User: The target is a WYL domain-containing protein from the Bacteroidota/Chlorobiota group, and the binder is a small designed protein.
Target sequence: MSLAAFPFIVNPLARKAHKKRAPVNSANNLNSSSLAHFYEALSKGERLTQQEVAEWLGVSARQVRRLASSLREEGVPLQESFEDRRRVYYLEPGDRHADTVSLDLPERELLALTVATRAAGPTLSPTPLSEPLTSASASLEGALRGKVFSFIPAFETERWHFSRATSVDLDPEMFWALKQAIADRHPVRIDYYSAYRDAWSRDRKIDPLLFAVRRGAWLCVAYCHKRRKVLDFNLVDIEDVTIVSDEHFEPPSNFDRDTYFEGRFGALTGDSAHAVRFRVSEDMKRYFRRKVYHPTQQIEPAGSGIDVTFRVRGLEEIASFVLSWGTGVEVLEPEALRKRIADEVQALAEQYQ
Starting binder, the first baseline: MSKTERLIMQIGEVVIRVGRENPDVYIEATPIELPGDRVRVDLIVESLEGKEERFTTILDANDPNALRMLAILIRLLIRTVRQ

Here is the predicted structure of the unmutated complex.
């Protein structure tokens, strides 16, 4: 016995008065609702060739491609593959079932997440996580619009700006292969471009330990068998990842993920810690105080300016940081860094003459 | 409250939410209980210009994706009536 025959009706004023509802029949539903039928089949786990969809829905192959495009415009993560030289449409199992969760979040948390997902765009845009992030952002914005009560002014996307990323897209196959190898503790073989040496290193065996994001760069922290130490590999410089699936590794006993990046400045690596001290001029000290640039930053008054101390590993990135302030920052220690700055300033003076 | 009764209430919540997002579109959803923890939903969507789409689907109360599928189906019908 059917319990509910009462309809849920919304926006009753949007309907034209006195129209008699047309009877539903299967032939008319298929022709008039092709997009919904296509999605429903995919959501139930069907894998459909372009020809099967065309025959089933009574549409051309071009129209099937239009239906696929329309699903993607609505945020459906539609997949395509080629099987026996035929285009096949499907949804991943996770996009059909069970790998979603419902969360009850207060409006302030929804707002914070919406802003965070928009702000993370530049970081994730080169990765295959970009599309899921966009989908999540749209869902969060929709949830904010649907709140019955609001103690915070309405979220209006046009009142927020987030700068776009201008980074090189990563190879999705490389990204997922590295992720899988980290999880399963398999070595990988890679081709790696060393920007420092301006040269390719081919068939390099590494034990991938974790992903890191530092100053907008995606890194794979890995034990390198050639160099016999843990190194950072910039993902944009990795090609041709091959998993060595018949081997397992254990992380090096001397590797600690919590301290590995301790003392570094930026994404580059260095050999030993250096105490760097520099003076910030009176006219720049207020701008300098707007941020903490390094966790070891210590600031002391120095006349009308300030003296700043960092403890960093490697001098390459700190030199660039100092130079970015122009005459507003002068290196006091160490002498090696001061000399590097002096040499760079001389080269720049010659260049601009 | 049974699984199908809970699902029917949740169907109403989805319809209200999608309707608030689309105030220019009439949405009607008629739930009909079926054996086996299932609910048939008969949908009618109509634009201000009078273009109408009808669609029938069956939701499984044990499928955690059922309400997401319904929300997307309604949005696809809305897209169709706006063309």
């Amino acid at each position: 016995m059917s319990l509910a025959a009462f309809p849920f009706i919304v926006n009753p004023l949007a309907r034209k008065a006195h129209k008699k509802r047309a009877p539903v029949n299967s032939a008319n539903n298929l022709n008039s609702s092709s997009l919904a039928h296509f999605y429903e089949a995919l959501s139930k786990g069907e894998r459909l060739t372009q020809q099967e969809v065309a025959e089933w829905l009574g549409v051309s192959a071009r129209q099937v491609r239009r239906l696929a495009s329309s699903l993607r415009e609505e945020g459906v993560p539609l997949q395509e593959s080629f099987e026996d030289r035929r285009r096949v449409y499907y949804l991943e199992p996770g996009d059909r079932h069970a790998d979603t969760v419902s969360l009850d979040l207060p409006e302030r948390e929804l707002l914070a997440l919406t802003v965070a997902t928009r702000a993370a765009g530049p970081t994730l845009s080169p990765t295959p996580l970009s599309e899921p992030l966009t989908s999540a952002s749209a869902s969060l914005e929709g949830a904010l619009r649907g709140k019955v009560f609001s103690f915070i002014p309405a979220f209006e996307t046009e009142r927020w700006h987030f700068s776009r990323a201008t980074s090189v897209d990563l190879d999705p196959e490389m990204f997922w292969a590295l992720k899988q190898a980290i999880a399963d503790r398999h070595p990988v073989r890679i081709d790696y471009y060393s920007a420092y040496r301006d040269a390719w290193s081919r068939d390099r065996k590494i034990d991938p330990l974790l992903f890191a994001v530092r100053r907008g760069a995606w890194l794979c922290v890995a034990y390198c068998h050639k160099r016999r130490k843990v190194l950072d590999f910039n993902l944009v410089d990795i090609e041709d990842v091959t998993i060595v699936s018949d081997e397992h590794f254990e992380p090096p006993s001397n590797f600690d993920r919590d301290t590995y990046f301790e003392g570094r400045f930026g994404a580059l690596t260095g050999d030993s810690a250096h105490a760097v001290r520099f003076r910030v001029s009176e006219d720049m000290k207020r701008y300098f105080r707007r941020k903490v640039y390094h966790p070891t930053q210590q600031i002391e008054p120095a006349g009308s300016g300030i003296d700043v101390t960092f403890r960093v590993r490697g001098l390459e990135e700190i030199a660039s940081f100092v130079l970015s302030w122009g005459t507003g920052v002068e290196v006091l220690e160490p002498e090696a860094l001061r000399k590097r700055i002096a040499d760079e300033v001389q080269a720049l003076a010659e260049q601009y003459q | 409250m049974s699984k199908t009764e809970r699902l029917i209430m949740q169907i109403g919540e989805v319809v209200i939410r999608v309707g608030r997002e689309n105030p220019d579109v009439y949405i009607e959803a008629t739930p009909i209980e079926l054996p086996g923890d299932r609910v048939r939903v008969d949908l009618i969507v109509e634009s201000l210009e009078g273009k109408e789409e009808r669609f029938t689907t069956i939701l499984d109360a044990n499928d955690p994706n059922a309400l997401r599928m319904l929300a997307i189906l309604i949005r696809l019908l809305i897209r169709t009536v706006r063309q």
The structures and effects discussed here all come from computation on modelled interfaces; none was measured in an experiment. The first candidate has two swaps in the binder: D to E at position 63, in a loop, and R to Q at position 79, on helix 2. How does it compare?

Expert: No clear change is predicted, so the baseline stays. R79 lies against the target's S70, E73 and E74 and forms salt bridges with both glutamates. Neutral Q79 can't, and keeps only light contact with L35, S70 and E73. However, the binder's R75 picks up a salt bridge with E74, which may offset the loss. Residue 63 lightly touches the target's H97 either way.

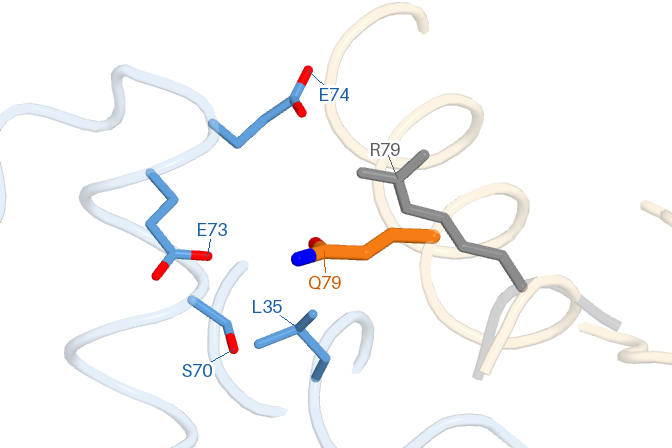
R to Q at position 79, with the old side chain in gray, the new one in orange and the target's L35, S70, E73 and E74 in blue. In every panel, a dashed line is a polar contact in that particular model; some don't hold up in repeat predictions, and the text doesn't count them.

User: Next, two more helix 2 swaps: M to V at position 69 and I to T at position 72.

Expert: Together they are predicted to stabilize the complex, and both join the baseline. The contacts hardly move: residue 69 still rests on the target's S43, and residue 72 on Y39. Both new side chains are smaller, so they may simply fit better, but the contacts don't show why, and the pair can't be split into separate credits.

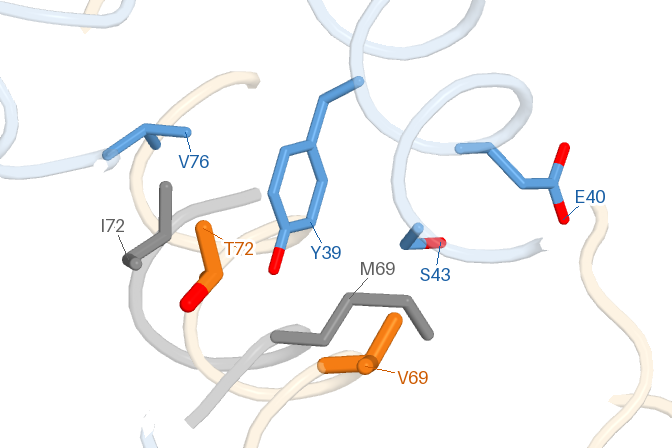
M to V at position 69 and I to T at position 72, near the target's Y39, E40, S43 and V76.

User: On helix 1, what about I to R at position 11 with G to D at position 12?

Expert: This candidate carries a large predicted loss and is dropped. In the baseline, I11 sits against the target's F8, with G12 just grazing it. R11 and D12 have no steady contact, and the binder shifts in the model, so I8 and V15 also lose their hold on F8. Charged side chains probably suit this greasy patch poorly, though the two swaps weren't separated.

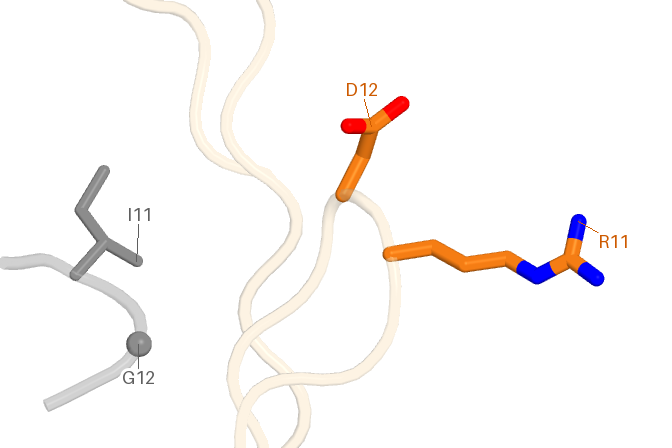
I to R at position 11 and G to D at position 12, with the old binder laid onto the new pose and no target residue near enough to be drawn.

User: Now E to D at position 52, on strand 3, and V to A at position 69.

Expert: The pair is predicted to destabilize the complex, so E52 and V69 remain. E52 forms a salt bridge with the target's R15; D52 has the same charge but a shorter side chain, and makes no steady contact. A69 gives up V69's contact with S43 for a light touch on Y39. Lost reach at one site and lost bulk at the other could both contribute.

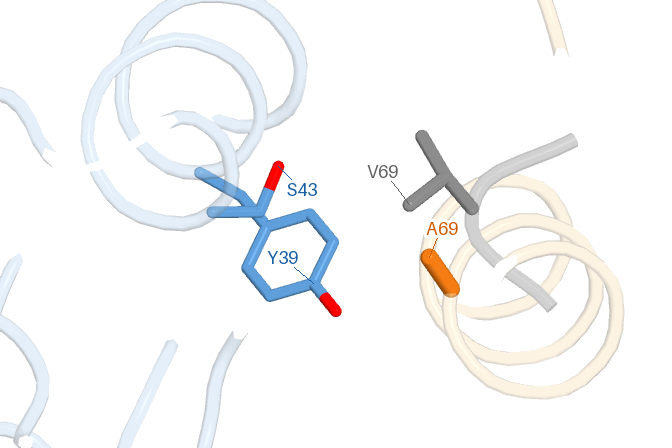
V to A at position 69, beside the target's Y39 and S43.

User: T72 came in alongside V69. What if it alone goes from T to A at position 72?

Expert: A large loss is predicted, and T72 stays. A72 still lies against the target's Y39, and N65 even gains a hydrogen bond to H97, while R79 loses its packing against E73. Those changes don't account for so large a drop. What the test does show is that trimming this side chain further is unfavorable in the model.

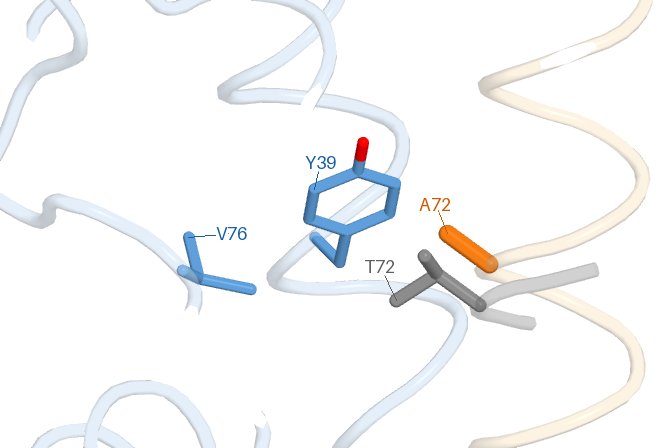
T to A at position 72, near the target's Y39 and V76.

User: And R to K at position 75, also on helix 2?

Expert: The prediction barely moves, and the baseline keeps R75. Either side chain only lightly touches the target's E74. Both are positively charged, which probably explains why they are interchangeable here.

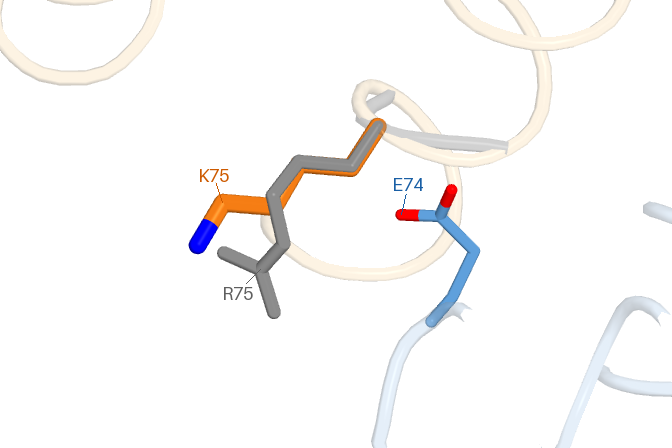
R to K at position 75, with the old binder laid onto the new pose and the target's E74 drawn.

User: Consider Y to D at position 26, on strand 1, plus N to E at position 65, near the start of helix 2.

Expert: A loss is predicted, and neither swap is kept. Y26 lies over the target's I9, P12 and R15 and hydrogen-bonds to R15. D26 instead touches N11, P12 and L13 and forms a salt bridge with R21. E65 gains plenty: hydrogen bonds to the backbone of G94, D95 and R96, and a salt bridge with R96. Yet the binder shifts, and E46, L48 and E52 lose contacts around A14 and R15. New polar contacts apparently don't repay losing the broad aromatic ring and its neighbors' grip.

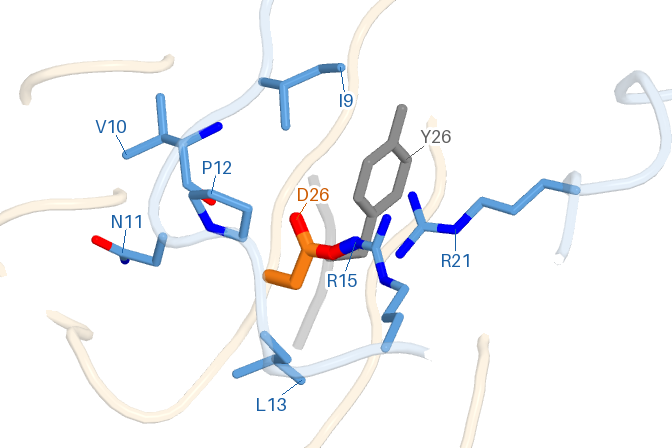
Y to D at position 26, among the target's I9, V10, N11, P12, L13, R15 and R21.

User: Then a triple: I to T at position 8 on helix 1, with L to E at position 76 and L to A at position 77 on helix 2.

Expert: The predicted loss is large, and the model no longer places the binder reliably, so the new contacts can't be read. In the baseline, I8 covers the target's F8, L76 nestles among L35, Y39, L71 and E74, and L77 just reaches A36. The triple removes greasy surface at both ends of the interface, a likely problem, but it doesn't show which swap matters most.

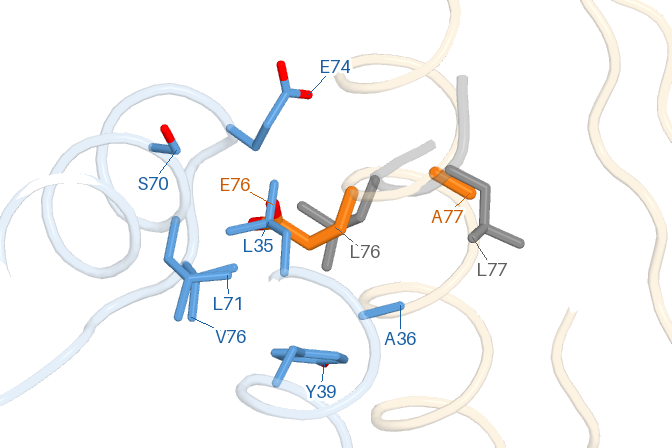
L to E at position 76 and L to A at position 77, laid onto the earlier pose, near the target's L35, A36, Y39, S70, L71, E74 and V76.

User: What does R to K at position 68, on helix 2, do?

Expert: It is predicted to stabilize the complex, and K68 enters the baseline. R68 only brushes the target's Y39 and R96. K68 forms a salt bridge with D95 and a hydrogen bond to the backbone of G94. Both side chains are positive, so charge alone isn't the difference; the lysine seems to settle better beside D95. As a lone swap, it earns the credit.

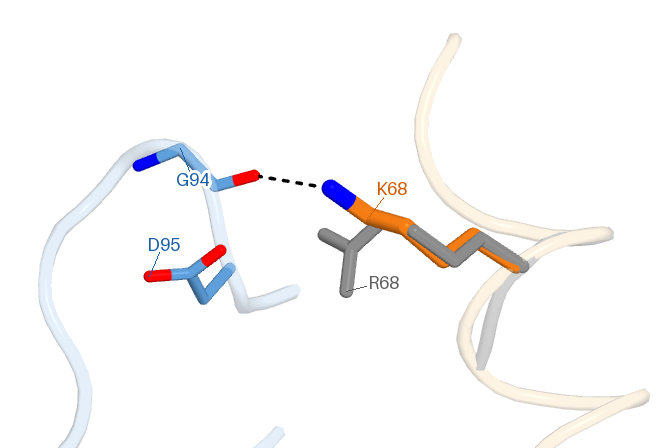
R to K at position 68, with the old binder laid onto the new pose and the target's G94 and D95 drawn.

User: With K68 in place, try A to Q at position 66 on helix 2 and Q to R at position 83, at the tail.

Expert: A large loss is predicted, and both are rejected. The contacts don't explain it: residue 66 lightly touches the target's H97 before and after, and residue 83 has no steady contact in either form.

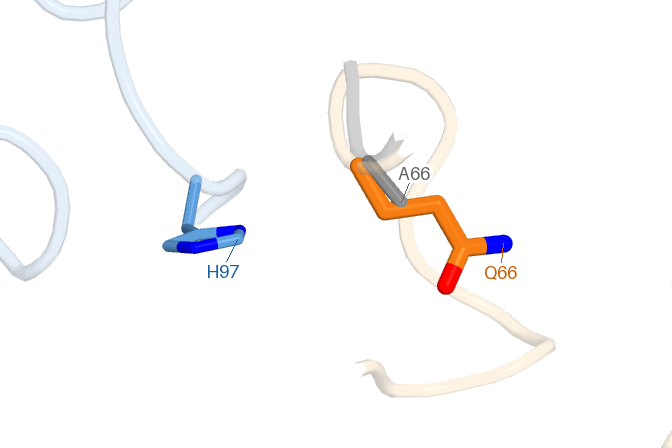
A to Q at position 66, beside the target's H97.

User: How about G to W at position 12 and R to Y at position 79?

Expert: The pair is predicted to destabilize the complex, so G12 and R79 stay. W12 does gain contact with the target's F8, and I8 reaches A4. Y79 hydrogen-bonds to S70 and E73, but it is uncharged and gives up R79's salt bridges with E73 and E74. That loss may outweigh the added aromatic contact, though the swaps weren't tested apart.

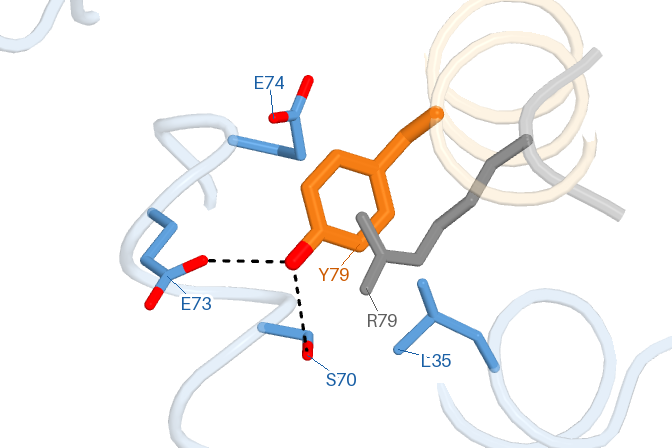
R to Y at position 79, near the target's L35, S70, E73 and E74.

User: Next, M to P at position 1, M to L at position 9 and V to Q at position 69.

Expert: Another large predicted loss, and none is adopted. Residues 1 and 9 have no steady target contact in either version. V69 now touches the target's Y39, S43, R96 and H97; Q69 keeps only a hydrogen bond to H97, and K68 loses its bond to G94's backbone. A polar side chain looks like a poor trade for V69's broad contact, although the other two swaps could also matter.

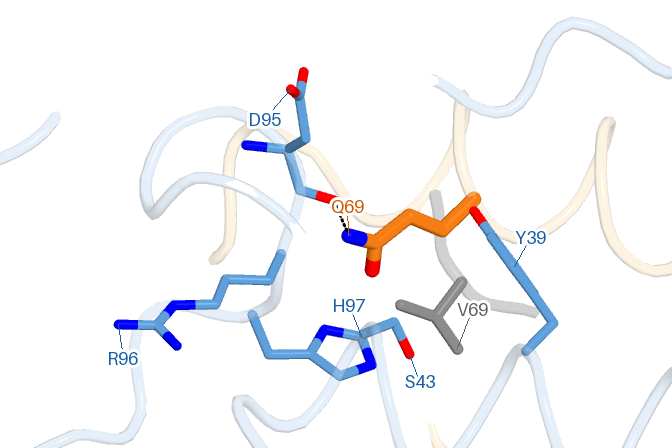
V to Q at position 69, near the target's Y39, S43, D95, R96 and H97.

User: And D to S at position 63, A to R at position 71 and I to V at position 74?

Expert: A gain is predicted, and all three enter the baseline. D63 hydrogen-bonds to the target's H97 and to the backbone of A98; S63 bonds to H97's backbone instead. Nearby, D60 gains a backbone bond to H97, and N65 bonds to G94's backbone, while K68 loses its own bond there. Residues 71 and 74 have no steady target contact before or after. The rearranged bonding around H97 may help, but the credit belongs to the trio.

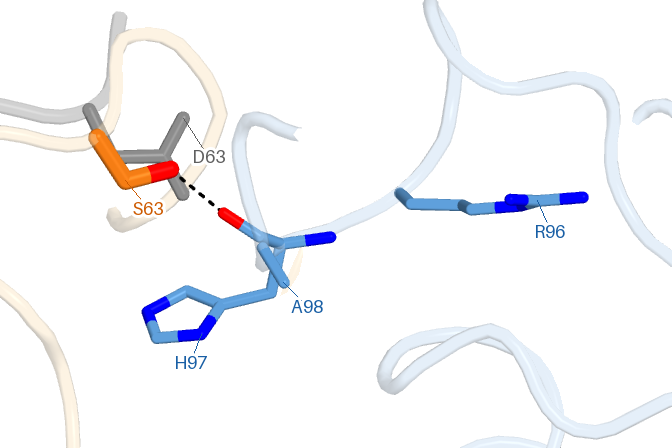
D to S at position 63, near the target's R96, H97 and A98.

User: Back on helix 1, V to M at position 15?

Expert: No real difference is predicted, and V15 stays. V15 lightly touches the target's V10, whereas M15 lies against F8, and I27 takes up contact with V10. One greasy side chain replaces another, which fits the flat result.

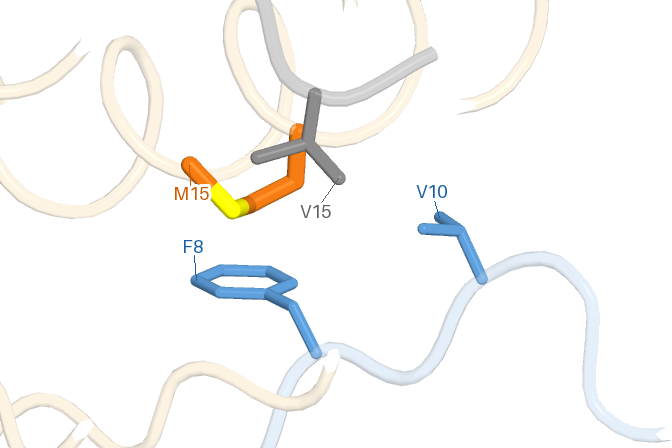
V to M at position 15, beside the target's F8 and V10.

User: Another triple: E to Q at position 28 on strand 1, E to L at position 49 in a loop, and N to S at position 65.

Expert: It is predicted to weaken binding, so the baseline holds. Q28 sits more firmly on the target's P7 and I9 than E28 does, and residue 49 makes only slight contact in both forms. N65 bonds to the backbone of G94 and R96 and rests on R96; the smaller S65 keeps only the R96 backbone bond. That is the clearest loss, but not an isolated one.

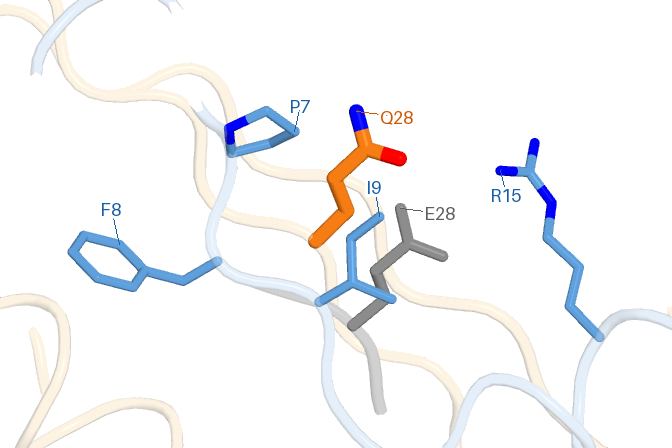
E to Q at position 28, near the target's P7, F8, I9 and R15.

User: Position 76 has only been changed in company. What about L to H there, alone?

Expert: This single swap brings a large predicted loss, and again the binder can't be placed reliably. L76 fills a mostly greasy spot formed by the target's L35, Y39 and L71, beside E74. Histidine is more polar, as glutamate was in the earlier triple, and neither seems to suit the spot.

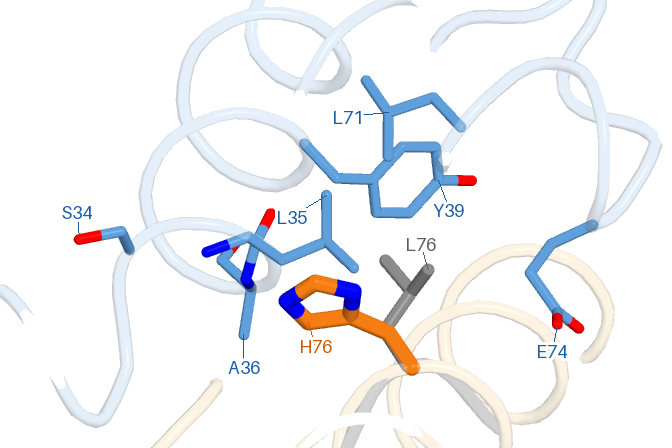
L to H at position 76, laid onto the earlier pose, near the target's S34, L35, A36, Y39, L71 and E74.

User: And I to W at position 32, on strand 1?

Expert: The prediction is essentially level, and I32 stays. I32 has no steady target contact; W32 reaches the target's A5, but that extra contact brings no predicted gain.

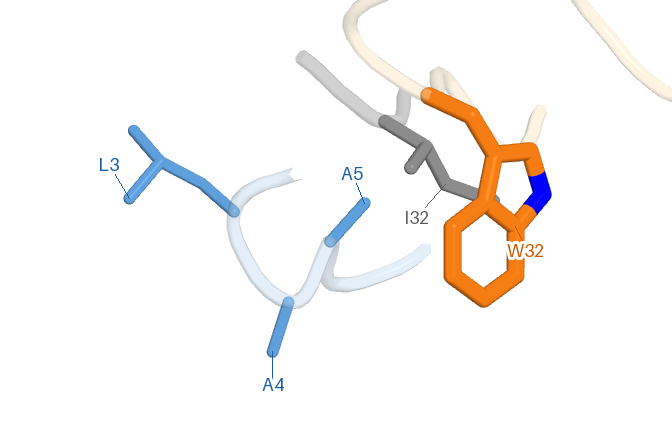
I to W at position 32, near the target's L3, A4 and A5.

User: Which design comes out best overall?

Expert: The baseline carrying D63S, R68K, M69V, A71R, I72T and I74V, with a large predicted gain over the starting binder.
Best design: MSKTERLIMQIGEVVIRVGRENPDVYIEATPIELPGDRVRVDLIVESLEGKEERFTTILDANSPNALKVLRTLVRLLIRTVRQ

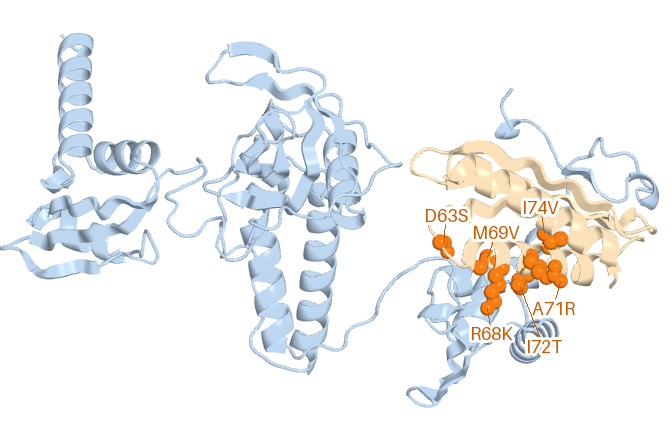
The whole complex, with the target in pale blue, the binder in pale orange and the side chains that differ from the start as orange spheres.

User: So what does this target want from a binder?

Expert: The predictions favor greasy contact at both ends, with well-placed polar groups between and around them. On helix 1, keep I8 and I11 against the target's F8; polar or charged replacements there appear only in losing combinations. Position 15 accepts V or M.

On helix 2, L76 is the clearest requirement: keep it greasy, since H alone is enough to upset the model. Position 72 favors T over A, and position 69 seems to want V, with A and Q both appearing in losing sets. K68 suits the acidic D95. N65 looks useful for bonding to the target's backbone, though S and E were tried there only alongside other swaps. Near E74, position 75 accepts R or K. R79 is a sensible choice beside E73 and E74, but Q was tolerated in one pairing, so its charge may not be essential.

On the strands, keep Y26 over I9, P12 and R15, and E52 within reach of R15, with the caution that both were tested only in pairs. Avoid judging a swap by its new contacts alone: W12, E65 and W32 all gained some without a predicted benefit.